The binder covered a mostly helical surface of FlgB, a flagellar basal-body rod protein from Parvularcula, where hydrophobic side chains sit among charged ones. All structures and changes in binding described here were computed, not measured.

Target sequence: MLPNPSLLGLASAMARHAGHVHAVTADNVARADMRGAKAKEAARFGDALRGEPLQAKESRNPISLDSQLVRMAQNAGRHDAAITVWTKTLDLMRLAAGSPR

Starting nanobody, numbered sequentially rather than by an antibody scheme: QVQLVESGGGLVQAGGSLRLSCAASGSISSFNILGWYRQAPGKQRELVAVIVNQGTPEYADSVEGRSTISSDNAKNTVYLQLSSLKPEDTAVYYCNAIRISSGSSSTLSIYWGQGTQVTVSS

Predicted structure:
Amino acid sequence: MLPNPSLLGLASAMARHAGHVHAVTADNVARADMRGAKAKEAARFGDALRGEPLQAKESRNPISLDSQLVRMAQNAGRHDAAITVWTKTLDLMRLAAGSPR
Amino acid sequence: QVQLVESGGGLVQAGGSLRLSCAASGSISSFNILGWYRQAPGKQRELVAVIVNQGTPEYADSVEGRSTISSDNAKNTVYLQLSSLKPEDTAVYYCNAIRISSGSSSTLSIYWGQGTQVTVSS
């Protein structure tokens, strides 16, 4: 299988979105013990795919510390996968530079 | 080596639904990224839906709310349910799977299916 540039688009969107989710979940964790604090929701993945600015939105939901910590951990794995796909796809494209595909 | 074979495409009226299947010749539980892409004539291949590390699915905005990606590890099959289909959903749909192998340096194994045509008539 030859490298496909659409994987760079996927990886870029994943990395941008994961960075945004990290910031949102970290903010929610920092506010989790504040009376009346509401969870902020991360922008949708589709916004990252289109290159849109990623902005958190306030929700009506109280902050669940356990849920935020689980999401933060899962998000770290997403970020790591994005970096790996990005770097290895670029490596494959450089190796194929003298040949089509 | 893993082969991916898409099926379930066809001609459908606008407003209709289709379920696409992607059968893998090996275990899909080892893949870090499972996804569906589509390519309309004259356009670049674009992401439709993806599952990363068996987490919450992510979707392109154009299909969010109208599609569901899922997997069945027992059947080694990835699905894409499309509903409320529009003529702009007409494309060849491709299944993609990526395995990241750990070791002294990470490597990618990237697999694509041959594609299945979805045509939505008005």

Each step made one replacement in the template, meaning the best design up to that point.

The S106→D variant probably bound as strongly as the starting design. In CDR3, S106 had made a backbone hydrogen bond to target K88. Aspartate kept it and leaned against target T84, while binder E64 stopped packing against target R44. The template stayed.

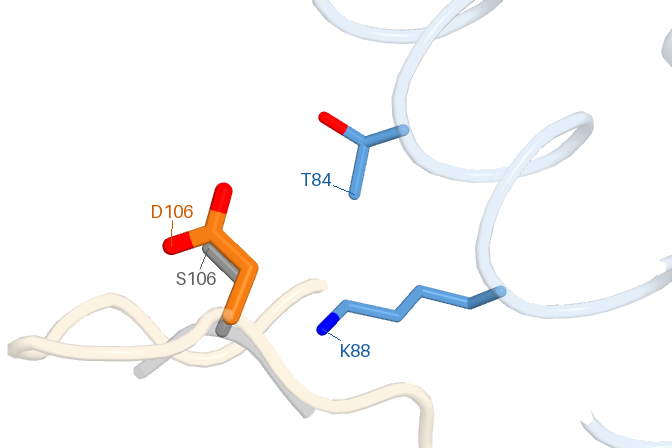
S106→D near target T84 and K88, with the old side chain gray, the new one orange and target residues blue. Here and below, any dashes link polar atoms that lie close in one sampled model; the discussion ignores those that don't recur across predictions.

With I100→V, engagement with the target likely faded sharply. This CDR3 isoleucine had rested on target A81 and T84, and the valine variant could not be placed reliably. Losing one carbon may have loosened the fit in this template, but no dependable structure showed that.

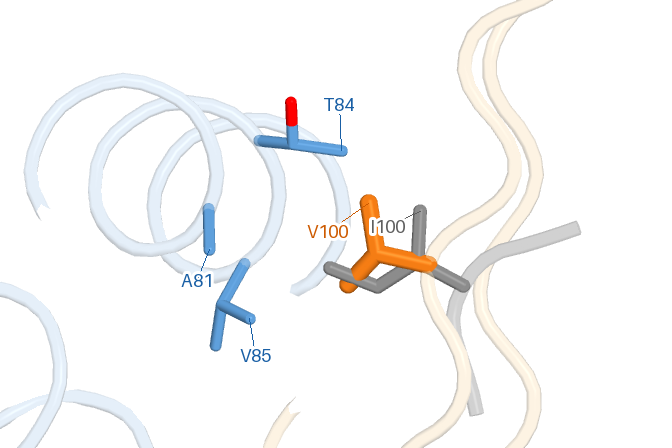
I100→V beside target A81, T84 and V85.

The E58→F variant was predicted to be the weaker binder. E58, in CDR2, had lain against target F45 and formed a salt bridge with target R78. The new pose was uncertain, but a phenyl ring cannot supply that charge pairing, which plausibly explains the loss.

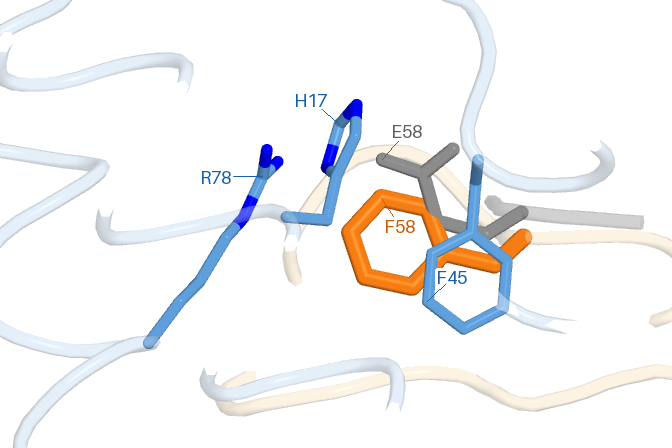
E58→F with target H17, F45 and R78.

The sequence containing N53→T bound far more loosely in the prediction. This CDR2 asparagine had hydrogen-bonded to the backbone of target G77, and the variant gave no trustworthy complex. Threonine is shorter and branches near the main chain, so it may not have reached the same partner.

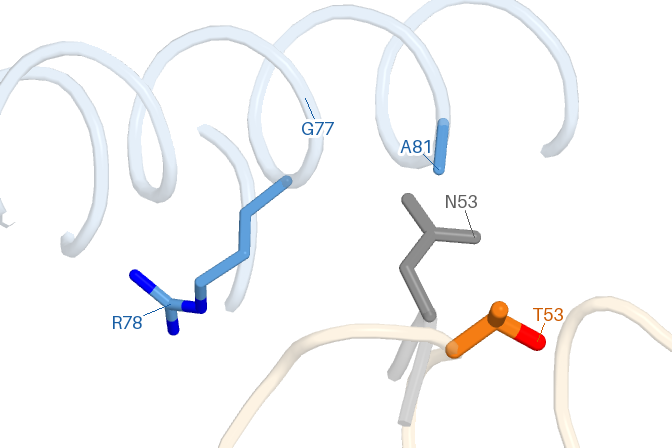
N53→T near target G77, R78 and A81.

Edited by I110→A, the binder was expected to bind more strongly, and this became the template. The CDR3 isoleucine had sat against target L7, whereas alanine touched target M1. Binder D61 also lost its packing against target R50. The contacts alone did not explain the gain, though a smaller side chain may have eased crowding near the target's N-terminus.

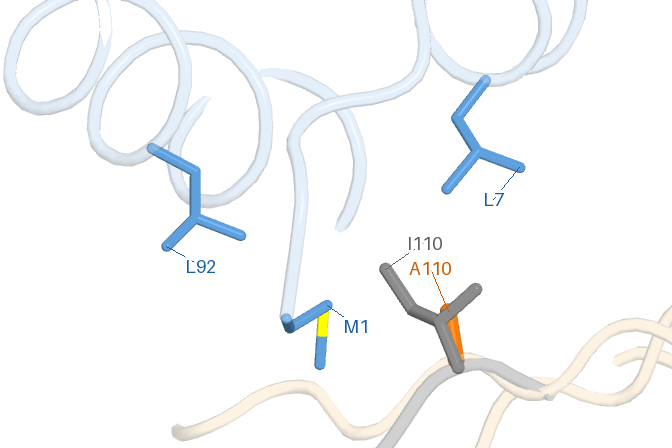
I110→A with target M1, L7 and L92.

One would expect the S105→G variant to bind about as tightly as the template. The CDR3 serine had only grazed target K88, and glycine made no lasting contact, so there was apparently little to lose. It was not kept.

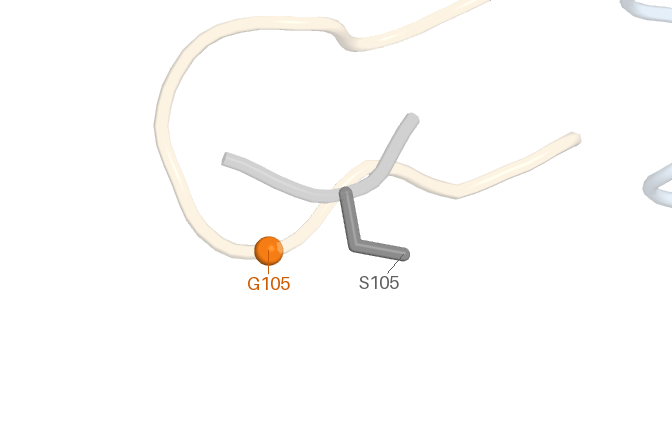
S105→G, with the old binder overlaid on the new pose and no target residue close enough to draw.

The S106→E variant probably bound about as well as the template. Glutamate retained the backbone hydrogen bond to target K88, and both packed against and hydrogen-bonded to target T84. Elsewhere, binder I33 met target L10 and binder D61 regained its packing on target R50. These additions brought no clear predicted benefit, so serine stayed.

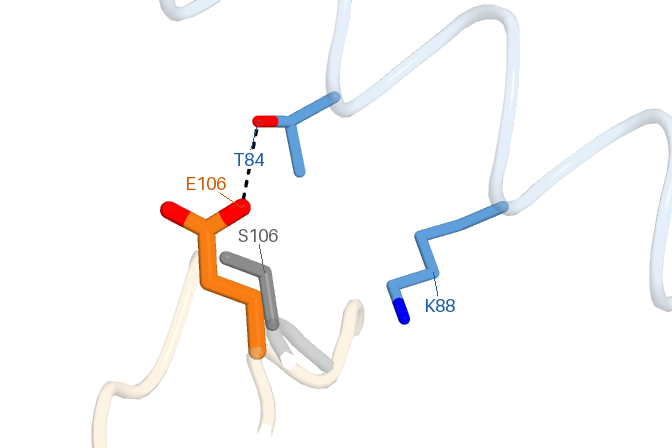
S106→E beside target T84 and K88.

Engagement likely intensified with I33→F, which was carried forward. In CDR1, isoleucine had contacted target M14. Phenylalanine instead reached target L10, A81 and V85, while binder V50 gave up its contact with L10. The broad ring seemed to suit this nonpolar patch, spanning helical stretches far apart in the target's sequence.

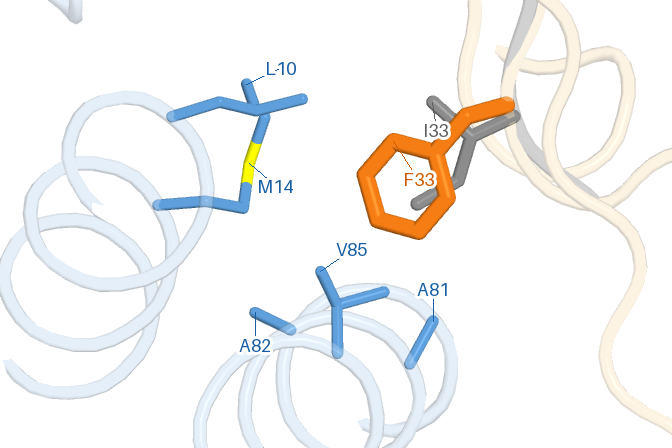
I33→F among target L10, M14, A81, A82 and V85.

Built from this newer template, S106→D was again predicted to be neither stronger nor weaker, and was left out. Aspartate simply preserved the serine's backbone hydrogen bond to target K88. A main-chain bond can survive a side-chain swap, and neither acid tried here formed a salt bridge with that lysine.

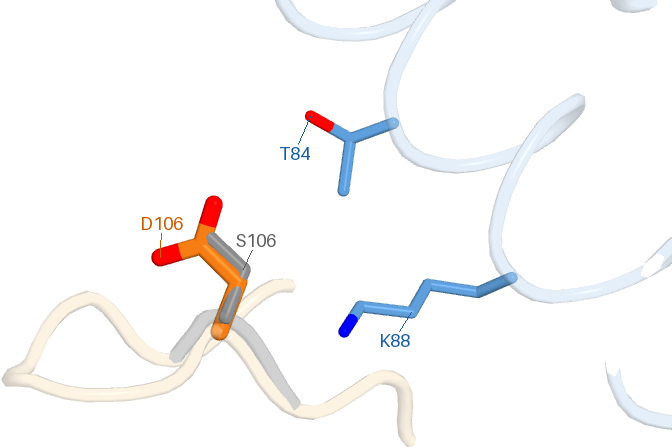
S106→D in the newer template, with target T84 and K88.

The sequence containing Y59→D was modelled as binding much more loosely. The CDR2 tyrosine had only brushed target F45, G46 and L49, and the variant had no well-defined placement. Such light contact hardly explained so large a drop. Perhaps the ring supported the nanobody's own structure, or another acid near binder E58 and D61 was unfavorable.

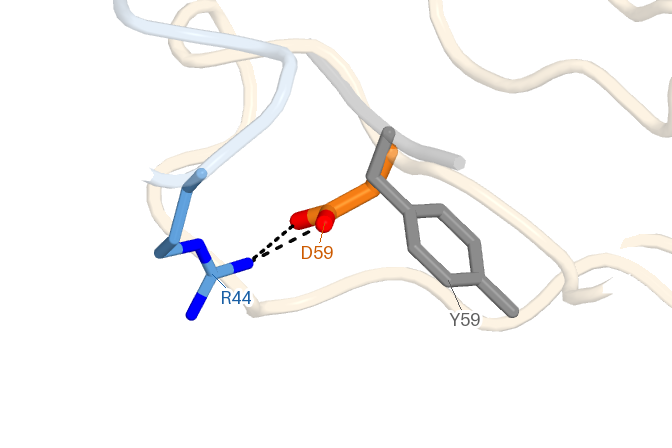
Y59→D with target R44.

With V52→Q, the binder was expected to bind far less strongly. This CDR2 valine had nestled against target M14 and R78, and the glutamine complex could not be modelled with confidence. A longer, polar side chain probably fitted poorly where a compact nonpolar one had served.

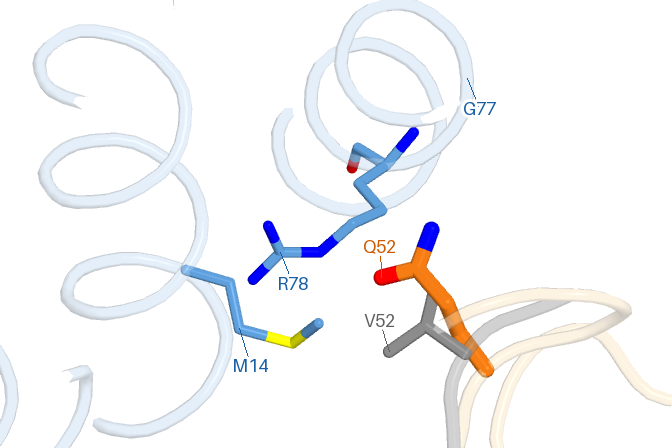
V52→Q near target M14, G77 and R78.

One would expect the L108→F variant to bind more tightly, and it took over as the template. The CDR3 leucine had lain against target V85 and K88. Phenylalanine held both and extended to target M1 and L7. Backbone hydrogen bonds were lost between binder R45 and target S6, and between binder S106 and target K88, but the wider hydrophobic coverage apparently outweighed them.

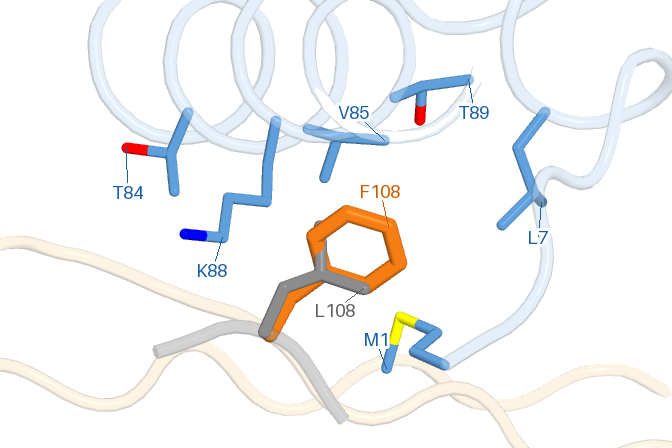
L108→F among target M1, L7, T84, V85, K88 and T89.

Repeated on the F108 template, V52→Q again probably bound much less strongly. Valine's contacts with target M14 and R78 gave way to an unreliable pose, suggesting that the change in CDR3 had not made this spot any more forgiving.

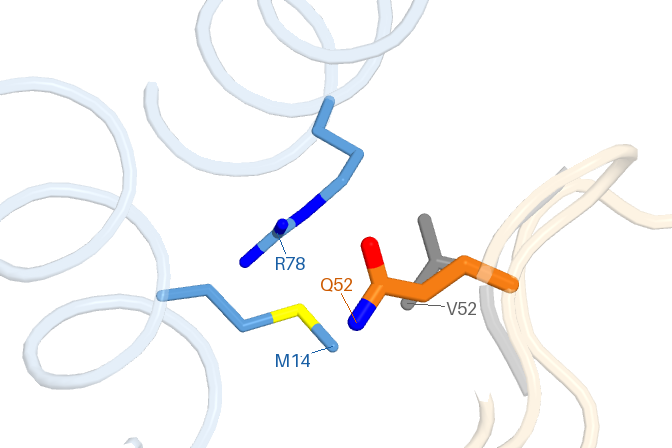
V52→Q in the F108 template, with target M14 and R78.

With I100→T, engagement likely remained steady, and the template kept isoleucine. Threonine maintained the packing on target A81 and T84, and binder N32 now touched A81 too. Threonine is about as small as valine, so size alone could not explain the earlier result. Its hydroxyl or the intervening replacements may have mattered, but these steps did not separate the two.

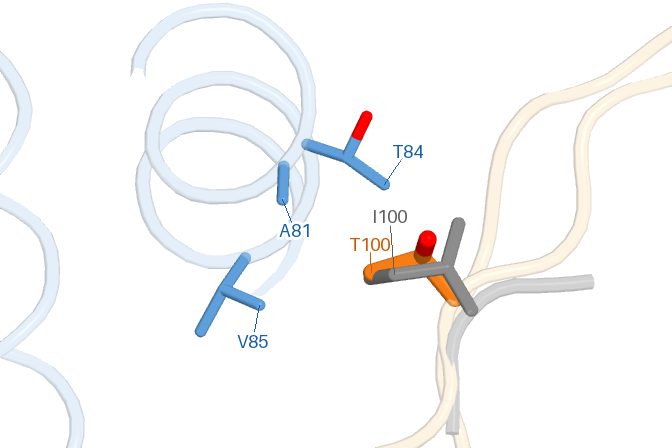
I100→T beside target A81, T84 and V85.

The F33→P variant was predicted to be by far the weaker binder. The ring had been covering target L10 and A81, and proline left the binding geometry unresolved. Proline lacks that reach and constrains the backbone, so it could have both uncovered the patch and distorted CDR1.

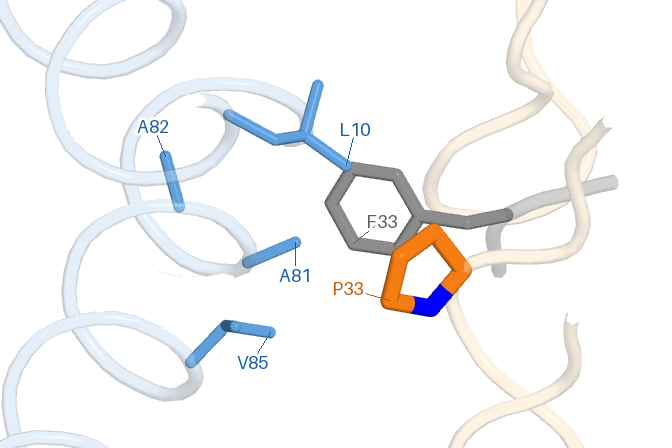
F33→P with target L10, A81, A82 and V85.

The sequence containing the reversal A110→I bound more loosely in the model and was set aside. Alanine by now only skimmed target M1 and L7. Isoleucine recovered its packing on L7, and binder I98 gained target V85, but binder F108 lost both M1 and L7. The two side chains seemed to compete for space, although alanine had also been favored before F108 arrived.

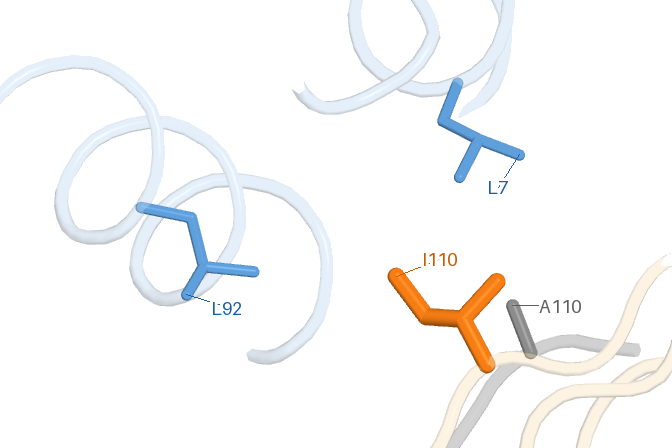
A110→I with target L7 and L92.

The best design overall was I33→F + L108→F + I110→A. It was predicted to bind far better than the start, with moderate confidence in its interface.

Final sequence: QVQLVESGGGLVQAGGSLRLSCAASGSISSFNFLGWYRQAPGKQRELVAVIVNQGTPEYADSVEGRSTISSDNAKNTVYLQLSSLKPEDTAVYYCNAIRISSGSSSTFSAYWGQGTQVTVSS

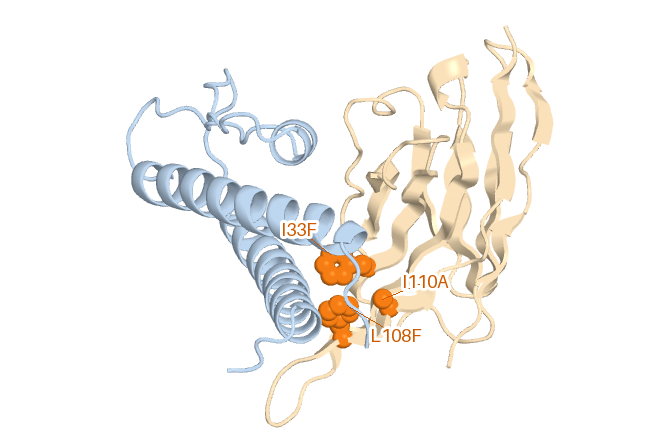
The whole final complex, with the target pale blue, the binder pale orange and side chains that differ from the start as orange spheres.

For this target, the predictions favor aromatic coverage of the nonpolar surface: binder F33 over target L10 and A81, and binder F108 across target M1, L7, V85 and K88, with a small residue at binder position 110. In CDR2 they favor compact V52 against target M14 and R78, N53 hydrogen-bonding to the backbone of target G77, and acidic E58 paired with target R78. Binder position 100, on target A81 and T84, suited isoleucine or, in the final template, threonine.

Other modelled contacts were never tested by replacement: binder L47 on target F45 and L49, binder I98 and W112 on target L7, and salt bridges from binder D61 and E64 to the target's R44/R50 patch. Binder positions 105 and 106 tolerated what was tried without gaining from it. The predictions argue against proline at binder position 33, glutamine at 52, threonine at 53, phenylalanine at 58, aspartate at 59, isoleucine at 110 and, at least in the starting design, valine at 100.